# Minibinder replacements against a bacterial lysozyme inhibitor

The target was a bacterial lysozyme inhibitor.

Target sequence: MYWLIAFLAFIFPGRSFADGYTAYYRCNGTQEASLTVKDNKLSMVVGLSKFNRQLDTYRFKEKGIEVVMQRAASDDNSEAIMSFIMPDVNNMTLLVKNNGYIIVKTTCWLTKTDKQ

Starting binder, the first template: QPPKLSEEEFERRLFLFALFQAIAISVLGGKKPGEWTPEDIEFVDRLVERYRKISGPEFAEAFKAQLEAQ

All target–binder structures were computed, and every binding outcome is a prediction drawn from them rather than a measurement.

## L14W and E58I

Modeling suggested that L14W with E58I made little difference to recognition of the target. In binder helix 1, Leu14 had rested against target Tyr21, and the larger tryptophan also reached target Leu8, Arg15, Ser16 and Phe17 as the binder shifted. Ile58, in binder helix 3, only grazed the target. The wider contact brought no clear benefit, and the template was kept.

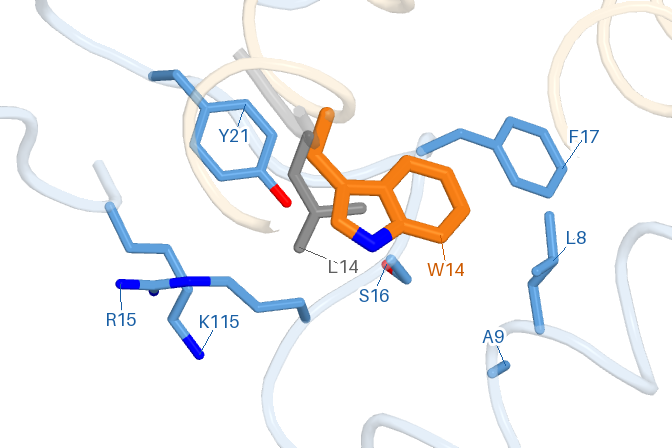
L14W near target Arg15, Phe17 and Tyr21, with the old side chain in gray, the new one in orange and target residues in blue. The close-ups each come from a single predicted structure, whose polar contacts are dashed; a bond that most other predictions lack is treated as absent in the text.

## Q1E and L28F

For Q1E with L28F, predicted binding remained about level with the template. The binder's first residue lost its contact with target Tyr2, which therefore seemed dispensable. Neither leucine nor phenylalanine at position 28, in helix 1, engaged the target steadily. Neither replacement was retained.

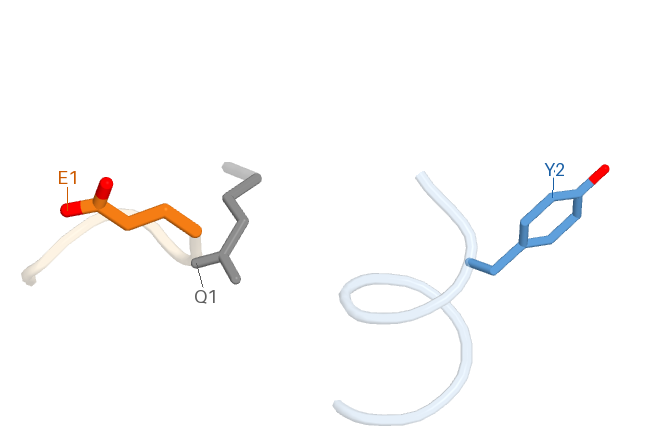
Q1E beside target Tyr2.

## R12M and L14Q

Carrying R12M and L14Q, the binder was predicted to bind better than the template. Its Met12 settled against target Val89, which arginine had only brushed. Gln14 kept leucine's contact with target Tyr21, added a hydrogen bond to it that leucine could not make, and touched target Phe17. Binder Gln21 also gained a hydrogen bond to target Asn40. This mutant became the template, although it did not separate the effects of the two replacements.

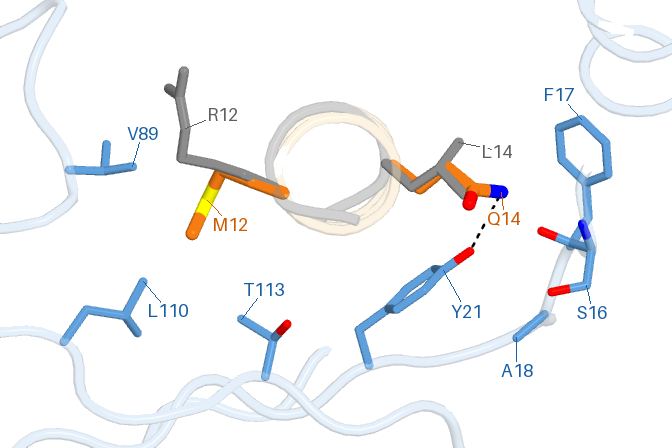
L14Q and R12M with target Phe17, Tyr21 and Val89.

## F15A and R46G

Introducing F15A and R46G lowered predicted binding sharply, and the mutant could not be placed reliably on the target. Binder Phe15 had occupied a hydrophobic patch formed by target Tyr21, Ala23, Leu35 and Val37, while Arg46, in binder helix 2, had lain against target Phe60. Losing either side chain could have been costly, and glycine may also have loosened the helix. The template stood.

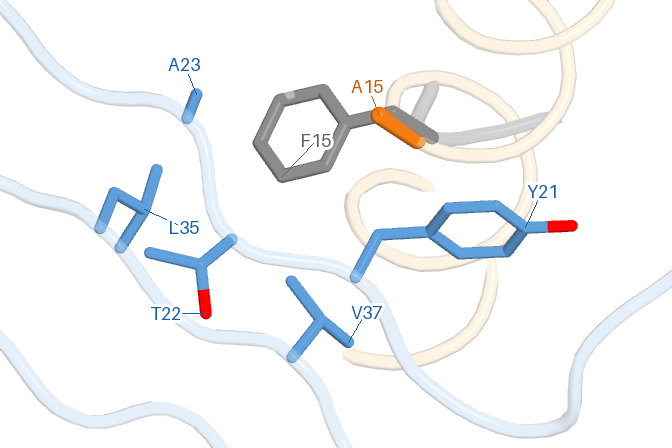
F15A, laid onto the template's pose, with target Tyr21, Ala23, Leu35 and Val37.

## F17Y and R50Q

The prediction for F17Y with R50Q was a neutral change. Binder Tyr17 reached target Ile5, whereas phenylalanine had lacked a steady partner. In helix 2, Gln50 stayed against target Phe60 but lost arginine's hydrogen bonds to the backbone of target Lys61 and Gly64, suggesting that these were not essential. The pair was not carried forward.

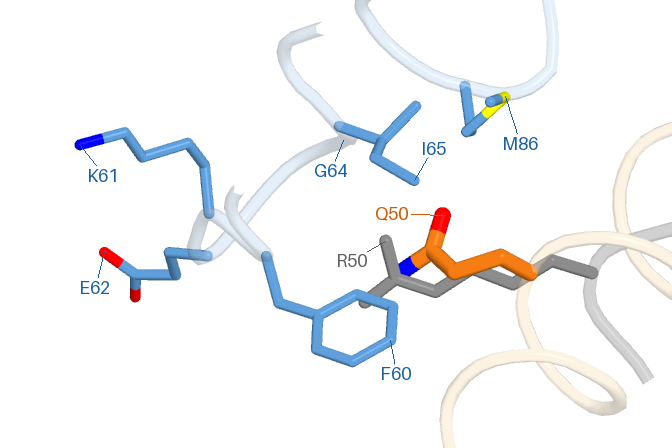
R50Q with target Phe60, Lys61 and Gly64.

## F15I and F17Y

Modeling suggested that F15I with F17Y severely hindered recognition, leaving no dependable binding position. Binder Tyr17 had been tolerated alongside R50Q, so suspicion fell on Ile15, though it was not tested alone. A shorter, β-branched side chain may have been unable to span the target patch from Tyr21 to Val37 as the ring had. The template was kept.

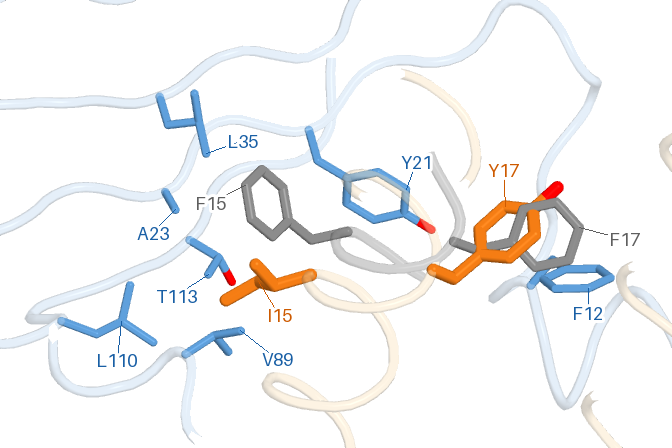
F15I and F17Y with target Phe12, Tyr21, Ala23 and Leu35.

## M12R

For M12R, predicted binding was essentially unchanged from the template. The restored arginine leaned on target Leu110, whereas methionine had met target Val89. Since this mutant differed from the starting binder only by L14Q, the earlier gain probably came from binder Gln14. The template retained Met12.

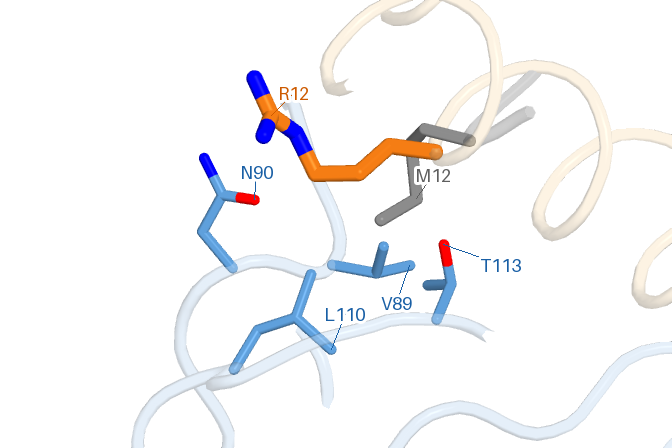
M12R with target Val89 and Leu110.

## F43I

Carrying F43I, the binder was expected to bind much like the template. Its Phe43, in helix 2, had touched target Tyr58 and Phe60, while isoleucine reached only Phe60. A smaller hydrophobic side chain apparently sufficed on this aromatic surface, but it was not adopted.

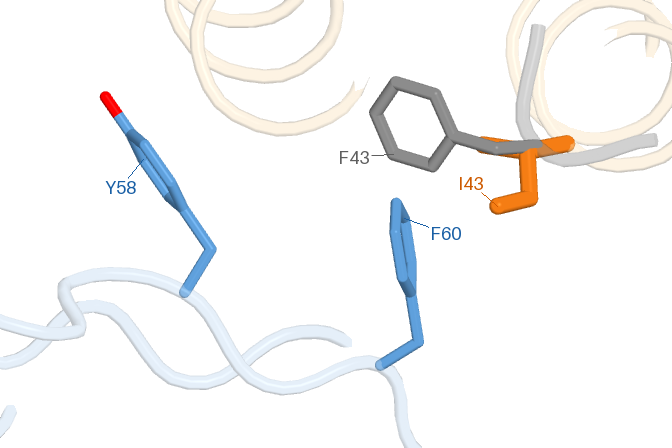
F43I with target Tyr58 and Phe60.

## F15L

Introducing F15L lowered predicted binding. Leucine still met target Tyr21 and Ala23 and picked up Val89, but no longer reached Leu35 or Val37. The binder shifted, and its Leu19, Phe20 and Phe43 lost contact with target Leu35, Met86 and Phe60, respectively. Hydrophobicity alone seemed insufficient for this patch, which probably suited the length and flat face of the ring. Binder Phe15 stayed.

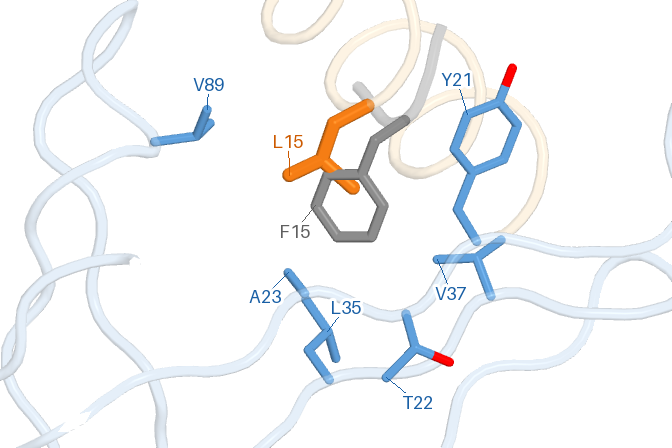
F15L with target Tyr21, Ala23, Leu35, Val37 and Val89.

## F43H and Q66Y

F43H with Q66Y amounted to a predicted setback. Binder His43 only skimmed target Tyr58, where phenylalanine had engaged both Tyr58 and Phe60. In helix 3, Tyr66 found target Phe17, whereas glutamine had made no lasting contact. The more polar histidine may have suited the aromatic surface less than phenylalanine or isoleucine did, but the replacements were not separated. Both were dropped.

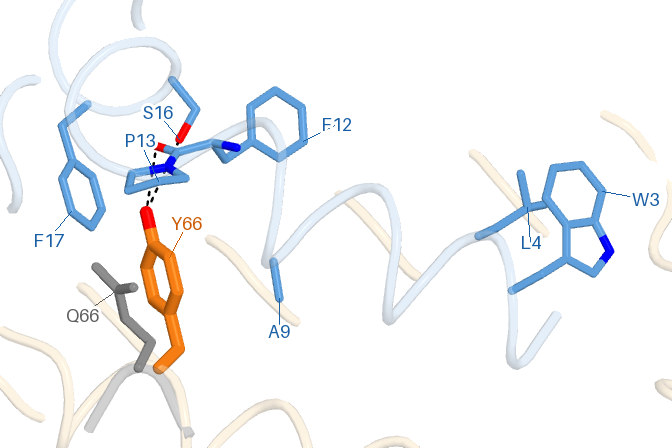
Q66Y with target Phe12, Pro13 and Phe17.

## M12R and R50Q

Modeling suggested that M12R with R50Q left recognition about the same. Binder Arg12 kept methionine's contact with target Val89 and added Leu110. Binder Gln50 again held on to target Phe60 without the backbone hydrogen bonds. Both positions appeared tolerant of these exchanges, and the template did not change.

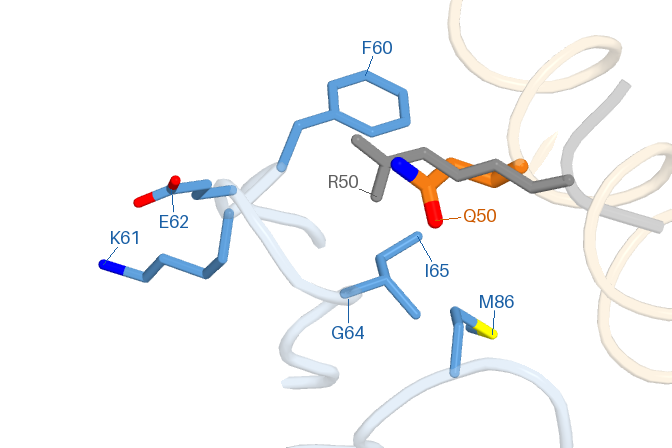
R50Q beside target Phe60, Lys61 and Gly64.

## E11N and M12R

For E11N with M12R, predicted binding improved over the template. In binder helix 1, Glu11 had made only glancing contact with target Tyr21, Thr113 and Lys115. The shorter, neutral asparagine nestled against Tyr21 and Thr113 and hydrogen-bonded to the Thr113 backbone. The binder shifted, its Phe15 also reached target Thr113, and position 12 traded target Val89 for Leu110. Because M12R alone had been neutral, E11N was the likely source of the gain. This mutant became the template.

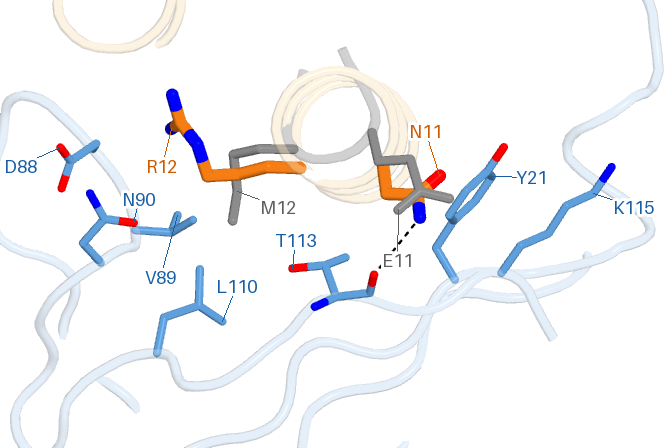
E11N and M12R with target Tyr21, Val89, Leu110 and Thr113.

## N11E and S26Q

Carrying N11E and S26Q, the binder was predicted to bind worse than the template. Its Glu11 touched target Lys115, but lost the hydrogen bond to Thr113 and brought a negative charge close to target Asp114. Further along helix 1, Gln26 hydrogen-bonded to target Thr57, whereas serine had only grazed target Gln54. The lost bond and charge repulsion plausibly outweighed that addition. Neither replacement was kept.

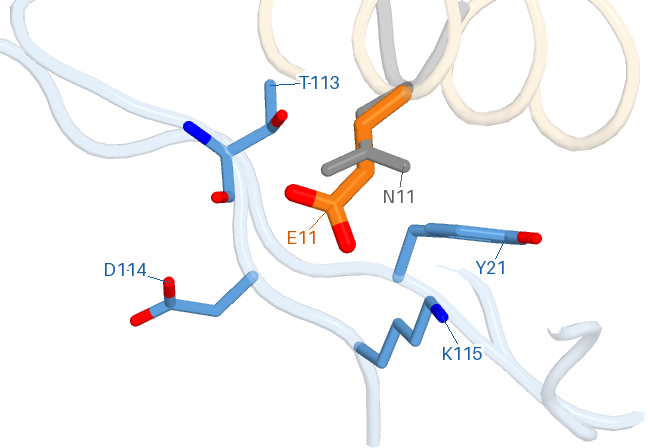
N11E with target Thr113, Asp114 and Lys115.

## F59A

Introducing F59A raised predicted binding. Phe59, in binder helix 3, had lain against target Phe7, Ile11 and Phe12, while alanine made no steady contact and the binder changed position. The contacts did not explain why removing the ring helped. This mutant became the template.

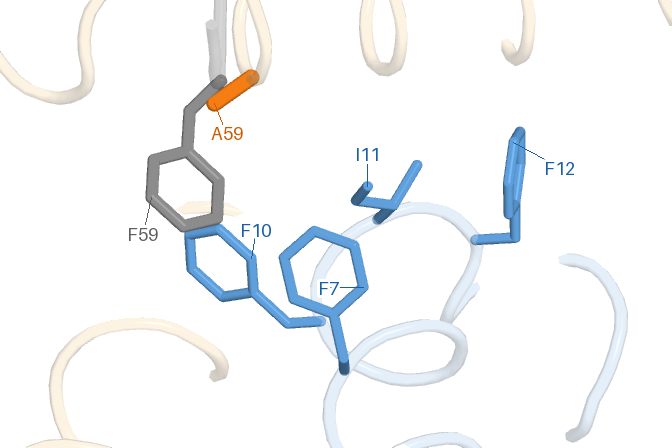
F59A with target Phe7, Ile11 and Phe12.

## N11E and R46E

The prediction for N11E with R46E was a setback. Binder Glu11 again sat near the like-charged target Asp114 and gave up asparagine's hold on target Tyr21 and Thr113. Binder Glu8 also lost its contact with target Lys112 and its hydrogen bonds to Thr113, while Glu46 remained against target Phe60, as arginine had. A second decline involving N11E made that replacement the likelier cause, without clearing R46E. The template stood.

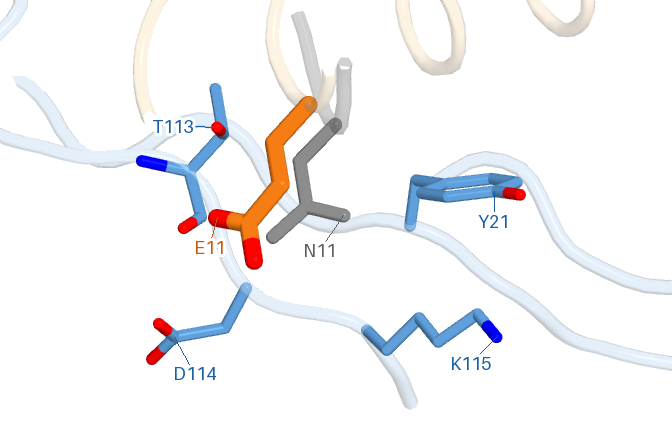
N11E beside target Tyr21, Thr113 and Asp114.

## E8V and F17E

Modeling suggested that E8V with F17E greatly hindered recognition. Glu8, in binder helix 1, had rested against target Lys112 and Thr113, hydrogen-bonding to the threonine's backbone and side chain. Valine has no polar side-chain group and kept none of these contacts. Binder position 17 had no steady partner before or after, though a new charge there might have disturbed the binder itself. Either replacement could have contributed, and both were dropped.

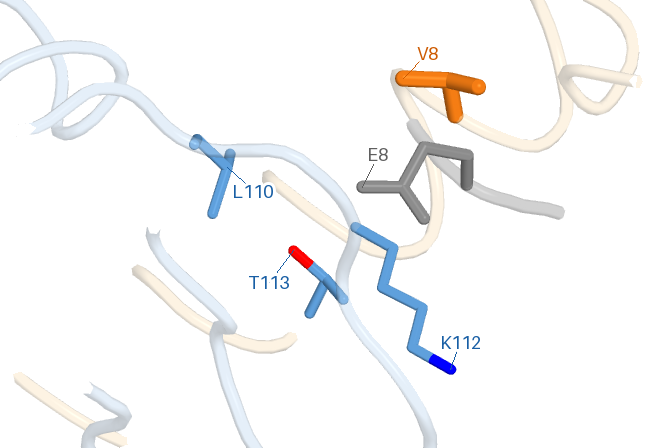
E8V with target Lys112 and Thr113.

## N11W and F17V

For N11W with F17V, predicted binding fell far below that of the template. Binder Trp11 touched target Tyr21, Thr113 and Lys115 but lacked asparagine's hydrogen bond to the Thr113 backbone, and binder Glu8 lost its own bonds to that residue. The bulky ring may have crowded this polar site. Binder Val17, like the phenylalanine before it, made no lasting target contact, but its lower helix propensity could also have mattered. The template was kept.

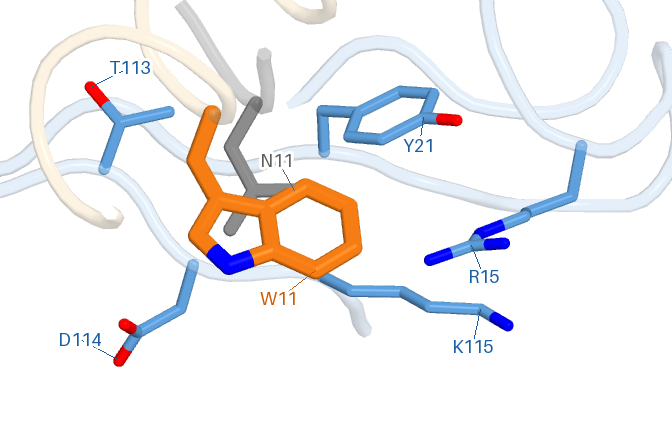
N11W with target Tyr21, Thr113 and Lys115.

## E11N, L14Q and F59A together

The best design overall carried E11N, L14Q and F59A, with position 12 back at arginine. It was predicted to bind far better than the starting binder, and its interface was modeled with confidence.

Final sequence: QPPKLSEEEFNRRQFLFALFQAIAISVLGGKKPGEWTPEDIEFVDRLVERYRKISGPEAAEAFKAQLEAQ

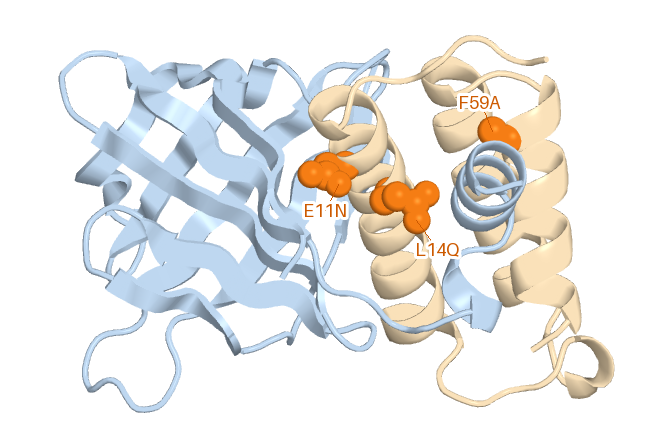
The whole final complex, with the target in pale blue, the binder in pale orange and the side chains from E11N, L14Q and F59A as orange spheres.

The predictions favored a hydrophobic center on binder helix 1, with Phe15 covering target Tyr21, Ala23, Leu35 and Val37, and binder Leu19 alongside. Next to it they favored polar side chains: binder Glu8 and a small, neutral Asn11 hydrogen-bonding to target Thr113, and binder Gln14 against target Tyr21. On helix 2, either phenylalanine or isoleucine at position 43 suited the surface around target Phe60, and on helix 3 alanine was preferred to phenylalanine at position 59. Binder positions 12 and 50 tolerated the alternatives tried.

The predictions argued most directly against replacing binder Phe15 with a smaller aliphatic residue. On the evidence of paired replacements, they also disfavored an acidic or bulky residue at binder position 11, the loss of Glu8's hydrogen bonds, and histidine at position 43.